Side-chain recognition between a minibinder and a liverwort protein

The starting design was a 94-residue minibinder that lay against a largely helical face of its target, the Maintenance of Photosystem II under High light 2 C-terminal domain-containing protein from Marchantia polymorpha. All complexes described here were modeled, and the binding outcomes were predicted from them rather than measured.

Target sequence: MPRFCLRLVSAAESIQKAVYELSKAGQALDSSDFSTASAVLGCNAWIVDVKAALSTVSKSAEEQNEADSFGTALASLQTAVSAKDTEGSKSAFVASASTLEKWSSLTGFSEQIKGL

Starting design: GEDEEEEEELRELIERLPQIVLSFYIERFKKGKDSKKYKELSGKYLESFKAKRRRFAELMKGLDSKSKAERKAYYAEMRALLEELEEIRRELEQ

The predicted pose of the binder on its target:
């Protein structure tokens, strides 16, 4: 129980960081600011951390499938930003952020994030 | 005590802002792709949205130098900014 609770707190911090970083990416993409978008989406610990958090917290096949979809969407976003593909980046951003939100809803994690 | 309650209030304010911002850009990109009207409407709010984010960040940076009474006023303004941003989202959902 205590160790599981501590992992959820750590996972909550990783997921909250990802929400923050993606919010910066969204604003940057709307302005075609690929310098900022690349800084957010480059080789960063928050990406490793959020993927690990989703993997650790996911219990059901549906939750794991959504976590996998997030990872795929995020990789597509990184590729599109690297290529400075504005419309591809926006589409992959929507997919990345939407899968993260759906995953949070499926797991109930959005309530835990706000309660921490 | 009071310090723990203040930390919880600040944490909640900090966590709400990115979620609101993320939701705004999700909807702007998703719906704006298929609706010129939606793209133009959400576009009218862009500078106001960004200005409120900047003001929120300025208040955050200023907290360390403020008295307890002044911090309470900062939290109230930060909360008001979040409610204004939420109102923009609600208007765009209609």
């Amino acid at each position: 129980m205590p160790r599981f609770c501590l992992r959820l707190v750590s996972a909550a911090e990783s997921i909250q960081k990802a929400v923050y970083e993606l919010s910066k990416a969204g604003q940057a993409l709307d302005s075609s600011d690929f310098s900022t978008a690349s800084a957010v989406l480059g080789c960063n610990a928050w990406i490793v951390d959020v993927k690990a958090a989703l993997s650790t917290v996911s219990k059901s096949a549906e939750e794991q499938n959504e976590a996998d979809s997030f990872g795929t969407a995020l990789a597509s976003l990184q590729t599109a930003v690297s290529a400075k593909d504005t419309e591809g980046s926006k589409s992959a951003f929507v997919a990345s952020a939407s899968t993260l939100e759906k995953w949070s809803s499926l797991t109930g994690f959005s309530e835990q994030i706000k309660g921490l | 005590g009071e310090d723990e309650e203040e930390e919880e209030e600040l944490r909640e304010l900090i966590e709400r802002l990115p979620q609101i911002v993320l939701s705004f850009y999700i909807e702007r990109f998703k719906k704006g792709k298929d609706s010129k009207k939606y793209k133009e409407l959400s576009g009218k709010y862009l500078e106001s949205f960004k200005a409120k984010r900047r003001r929120f960040a300025e208040l955050m940076k200023g907290l360390d130098s403020k008295s307890k009474a002044e911090r309470k006023a900062y939290y109230a303004e930060m909360r008001a900014l979040l409610e204004e941003l939420e109102e923009i989202r609600r208007e765009l959902e209609q």

The binder's first helix supplied most of the interface. At one end, E15 met target Q16 through packing and a backbone hydrogen bond, P18 lay against target V19 and Y20, and Q19 reached target loop residue K114. In the middle, binder V21 touched target S23, while binder L22 sat among target V19, L22, S23, F93 and A97. Farther along, binder Y25 and F29 shared the surface around target G26, D30 and F93, and binder R28 formed a salt bridge with that aspartate. From the second helix, L46 met target D30, and K50 and R53 met target Q27.

Each round was compared with the reference, the best design up to that point, beginning with this one.

1. F29Y scored level with the reference and was not kept. The binder's phenylalanine had rested on target G26, L29, D30, K90, F93 and V94. Tyrosine added hydrogen bonds to the backbone of target G26 and D30 but lost touch with V94, so the polar gain may have been offset by poorer packing.

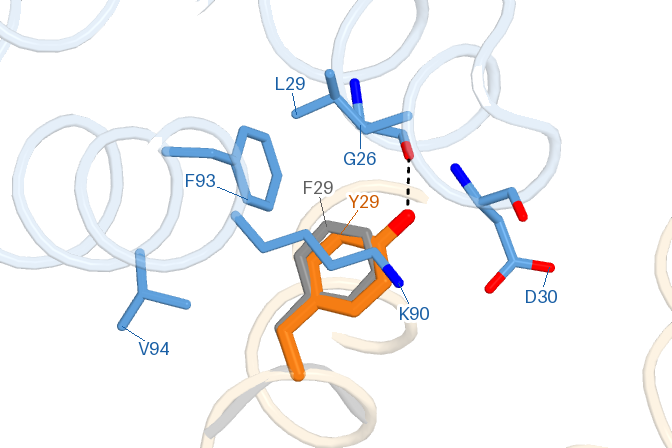
F29Y beside target G26, L29, D30, K90, F93 and V94, with the old side chain in gray, the new one in orange and target residues in blue. Here and below, any dashes link polar atoms that lie close in one sampled model; the discussion ignores those that don't recur across predictions.

2. For F29Y+K50E, the predicted effect was negative. Binder Y29 made the same hydrogen bonds as before, and E50 touched target Q27 as the lysine had. Since F29Y alone was neutral, suspicion fell on the charge reversal, which may have been unwelcome on a surface that included the acidic target D30.

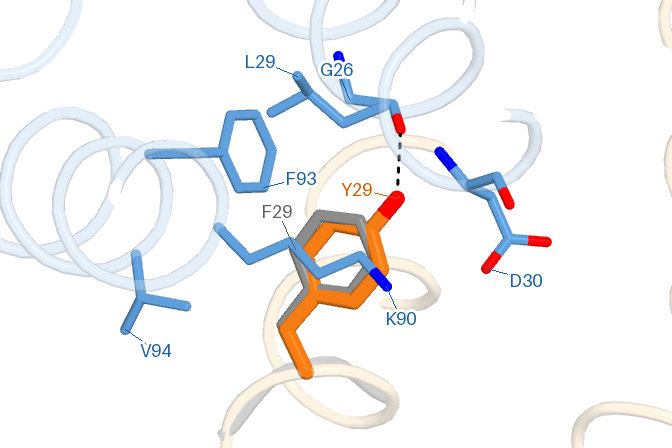
The F29Y edit of this pair, with target G26, L29, D30, K90, F93 and V94.

3. E8R left the predicted stability of the complex essentially unchanged. Neither glutamate nor arginine held a lasting contact with the target from this early position in the first helix, which probably explained why reversing its charge mattered so little.

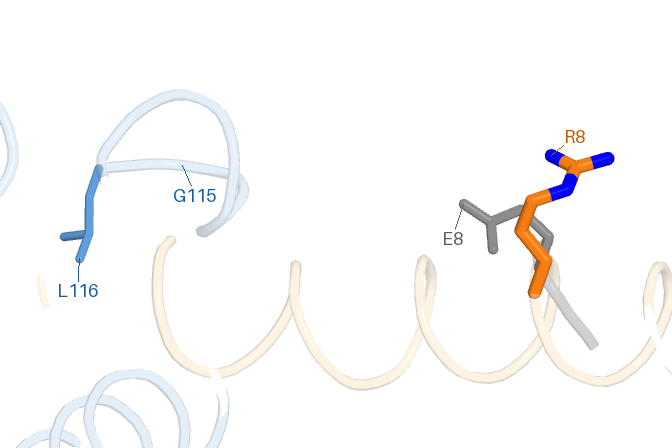
E8R, shown with target G115 and L116.

4. Q19L had a neutral predicted effect. The binder's glutamine had leaned on target K114, whereas leucine lay against target V19, G115 and L116. The nonpolar side chain found suitable neighbors, but the exchange brought no evident advantage, and the reference stood.

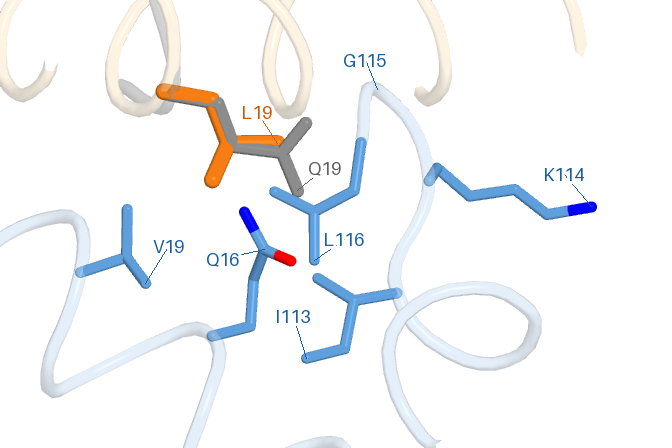
Q19L among target Q16, V19 and loop residues I113 to L116.

5. Y25E+F29Y scored far below the reference. The variant could not be placed reliably on the target, so its contacts were unknown. Binder Y25 had covered target G26, Q27, D30 and F93, and because F29Y was tolerated alone, Y25E was the likely cause. It removed a broad ring and would have brought a negative charge close to target D30.

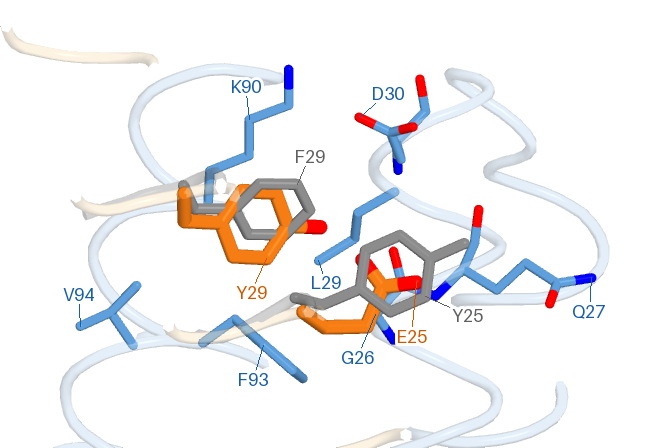
Y25E+F29Y overlaid on the reference pose, with target G26, Q27, L29, D30, K90, F93 and V94.

6. R11I+Y25A was predicted to destabilize the complex severely. Binder position 11 had no persistent partner before or after. Alanine at 25 still touched target G26 and F93 but fell short of Q27 and D30, and binder E15 lost its backbone hydrogen bond to target Q16. The missing ring was the more plausible explanation, although neither edit was tested alone.

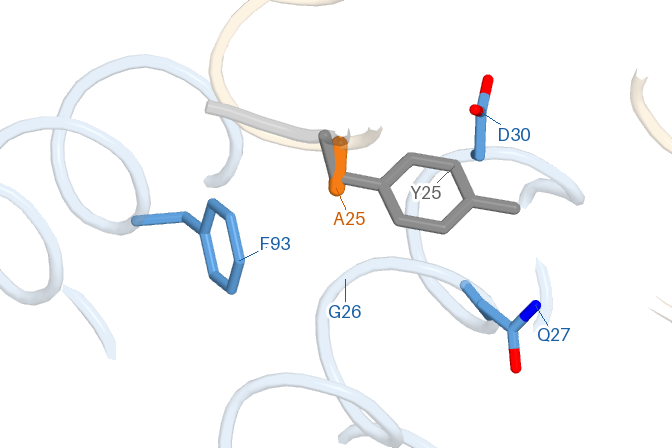
Y25A facing target G26, Q27, D30 and F93.

7. R28Y+F29I scored below the reference. Tyrosine at 28 only grazed target D30, where arginine had made a salt bridge. Isoleucine at 29 retained target K90, F93 and V94 but gave up G26, L29 and D30. Both edits thus loosened the modeled hold around the same aspartate, and gains elsewhere, including a salt bridge from binder E8 to target K114, apparently did not compensate.

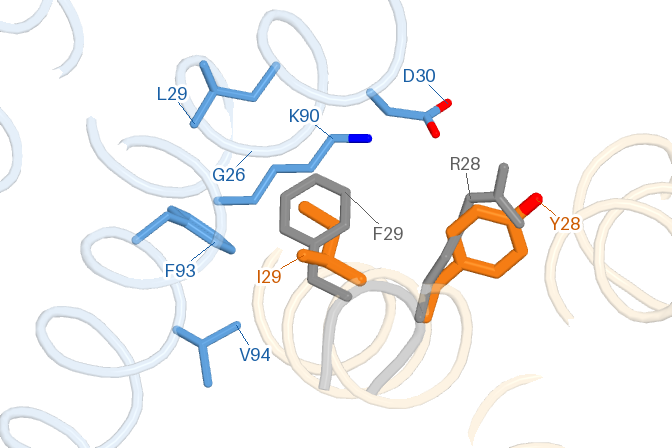
R28Y+F29I with target G26, L29, D30, K90, F93 and V94.

8. The predicted effect of L22F+Y25N was strongly negative. Phenylalanine at binder position 22 kept the leucine's partners, while asparagine at 25 lost target Q27 and D30. Binder E15 also came away from target Q16. The pattern resembled that of Y25A and again suggested a need for the tyrosine, though crowding by the larger F22 could not be excluded.

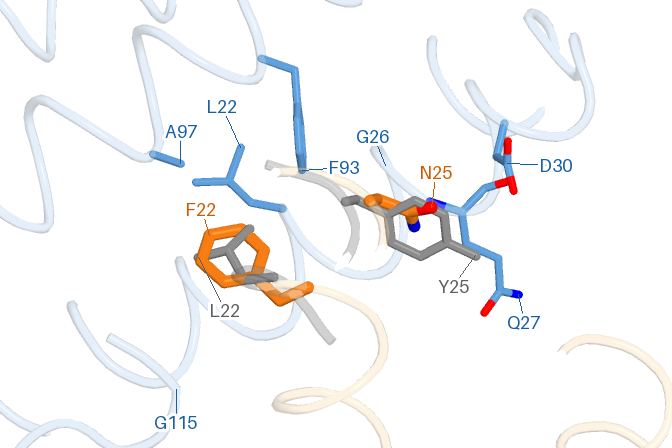
L22F+Y25N against target L22, G26, Q27, D30, F93 and A97.

9. Q19N scored about the same as the reference. The shorter amide traded target K114 for the neighboring G115 and L116. Taken with Q19L, this suggested that binder position 19 could meet the target loop in several roughly equivalent ways.

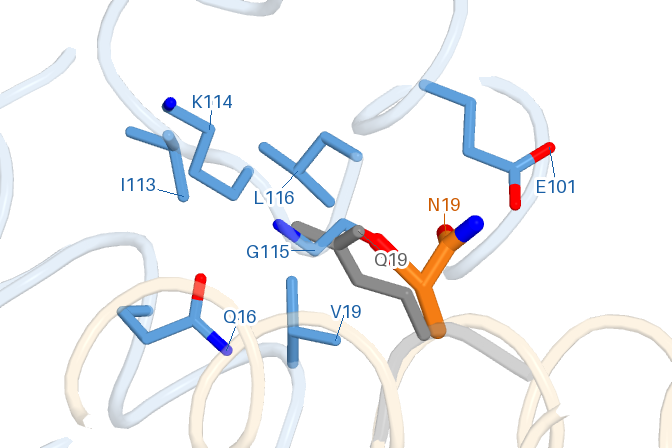
Q19N near target Q16, V19, E101 and loop residues I113 to L116.

10. S23G+K30R made no appreciable difference to predicted binding. Glycine removed the faint contact between binder S23 and target E101. Arginine at 30 stayed on target V94, as lysine had, and added a hydrogen bond to target S98. Either the effects canceled or both were small, as is common for polar contacts that compete with water.

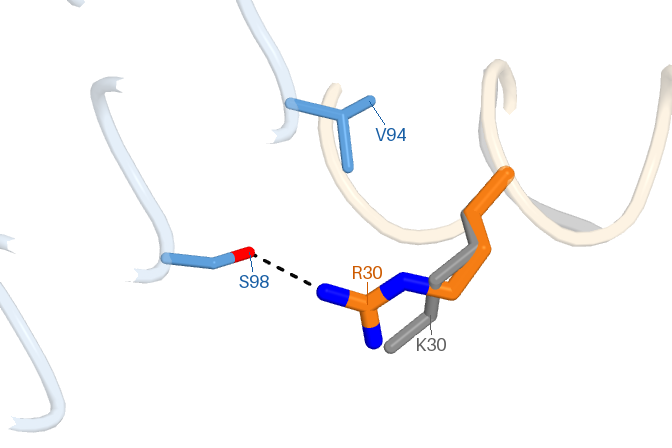
K30R beside target V94 and S98.

11. P18N+Y25M fell far below the reference in predicted stability. Asparagine at 18 kept target V19 but lost Y20, and methionine at 25 kept target G26 and F93 but lost Q27 and D30. The binder also shifted, releasing target Q16 from E15 and bringing R11 onto target I113. A flexible chain may have located the helix less well than the flat tyrosine ring, but this round did not separate the edits.

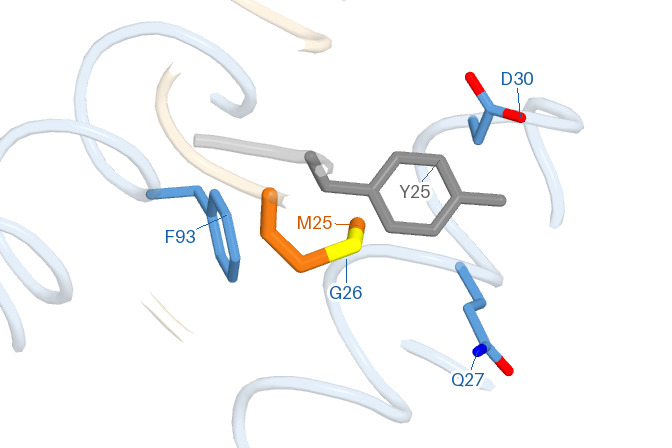
Y25M with target G26, Q27, D30 and F93.

12. With E8S+E15T, the predicted effect was neutral, and the starting design remained the reference. Binder position 8 again lacked a stable partner. Threonine at 15 still lay against target Q16 and now reached I113, but the backbone hydrogen bond to Q16 disappeared, in what seemed an even trade.

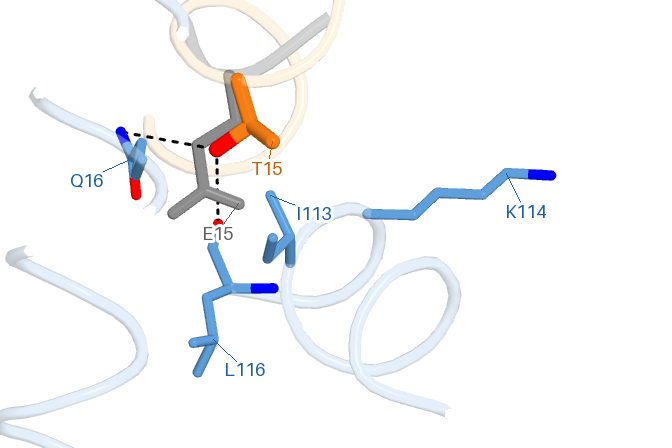
E15T among target Q16, I113, K114 and L116.

13. P18N+F29Y was predicted to stabilize the complex and became the new reference. Binder Y29 hydrogen-bonded to the backbone of target G26 and D30, this time keeping all of the phenylalanine's partners, including V94. Binder N18 touched target Y20 but not V19, and E15 lost its backbone hydrogen bond to target Q16. As F29Y alone had been neutral, the gain depended on P18N, by itself or through the pairing. The asparagine's own contacts did not explain it; perhaps replacing a proline within the helix let the tyrosine seat more fully.

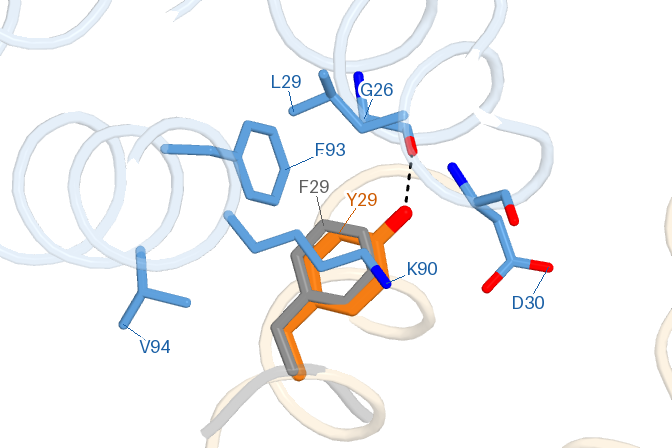
The F29Y edit of this pair, amid target G26, L29, D30, K90, F93 and V94.

14. K50D+R53T scored far below the new reference. Binder R53 had hydrogen-bonded to target S23 and Q27, whereas threonine merely touched target Y20. Aspartate at 50 stayed beside target Q27, but the binder moved, losing the contacts of E15 with target Q16 and N18 with target Y20 and picking up target F4, L8 and V9. The long, basic side chains of the second helix probably helped set its orientation. The outcome echoed that seen with K50E, although the share due to each edit was unknown.

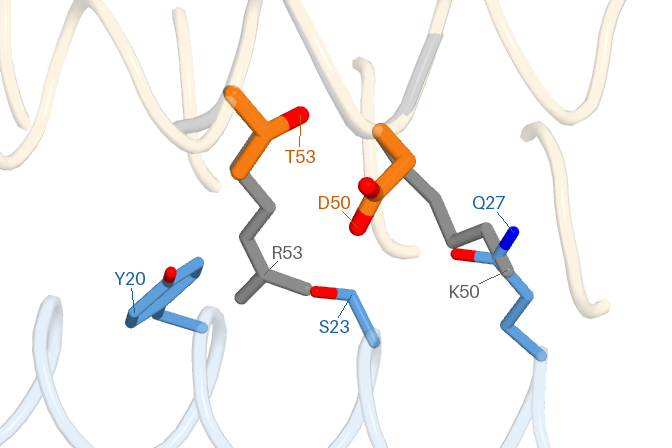
K50D+R53T with target Y20, S23 and Q27, the reference binder overlaid on the new pose.

15. For E15N, the predicted effect was positive, and the edit joined P18N+F29Y in the reference. Glutamate had touched only target Q16. Asparagine preserved that contact, added target G115 and L116, and hydrogen-bonded to the backbone of target K114. Nearby, binder R11 gained target Q16, while Q19 lost target G115. An amide can donate a hydrogen bond to a backbone carbonyl, which a carboxylate cannot, and this may have suited the loop at the end of the target chain. Threonine had made no such bond in round 12.

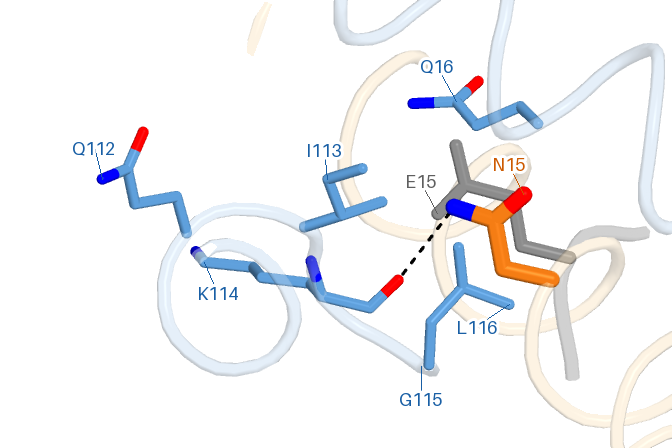
E15N beside target Q16 and residues Q112 to L116.

16. Q19L+Y25M was predicted to destabilize the complex greatly and was discarded. In the reference, binder Q19 had hydrogen-bonded to target E101 and touched L116. Leucine instead met target V19, I113 and K114, while binder N15 slid from target G115 and L116 toward I113 and K114. Methionine at 25 reached all of the tyrosine's partners, so contacts alone showed no defect there. Yet Q19L had been neutral in the starting design, and every variant lacking Y25 had fared very poorly. The ring's shape therefore seemed to matter, though disturbed loop contacts may have added to the loss.

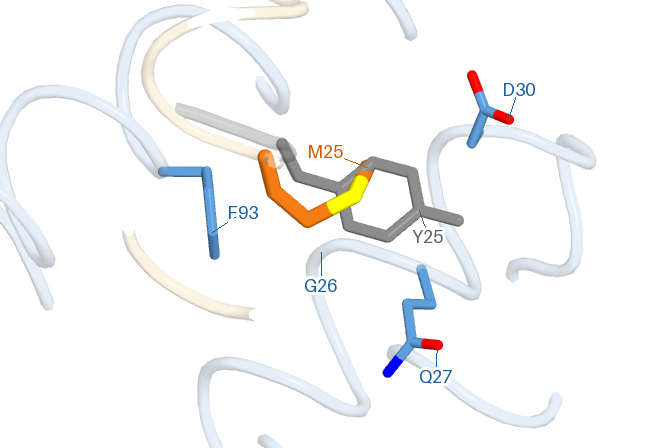
Y25M opposite target G26, Q27, D30 and F93.

The best design overall was that of round 15, E15N+P18N+F29Y. It scored above the starting design, and its interface was modeled with confidence.

Final design: GEDEEEEEELRELINRLNQIVLSFYIERYKKGKDSKKYKELSGKYLESFKAKRRRFAELMKGLDSKSKAERKAYYAEMRALLEELEEIRRELEQ

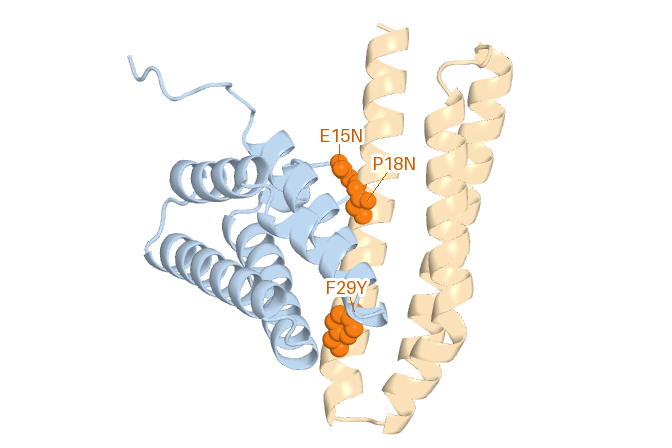
The whole final complex, with the target in pale blue, the binder in pale orange and the side chains of E15N, P18N and F29Y as orange spheres.

For this target, the predictions favored a helix presenting aromatic rings to the patch around target G26, D30 and F93. Tyrosine at binder position 25 appeared most important, although it was only ever replaced alongside another edit. Position 29 accepted phenylalanine or tyrosine, and tyrosine, with its hydrogen bonds to the target backbone, came out ahead when paired with asparagine in place of proline at 18. Beside these rings, the best design kept nonpolar L22 and I26 against target F93 and A97. Around that core, the predictions favored asparagine at binder position 15 for the target's terminal loop, together with the original basic residues: R28 for target D30, K50 for target Q27, and R53 for target S23 and Q27.

Binder positions 8, 19, 23 and 30 tolerated the edits tried in the starting design, without benefit. The predictions went against variants that put a smaller, flexible or acidic side chain at 25, gave up the salt bridge at 28 together with the ring at 29, or made position 50 acidic, especially when the arginine at 53 was lost as well.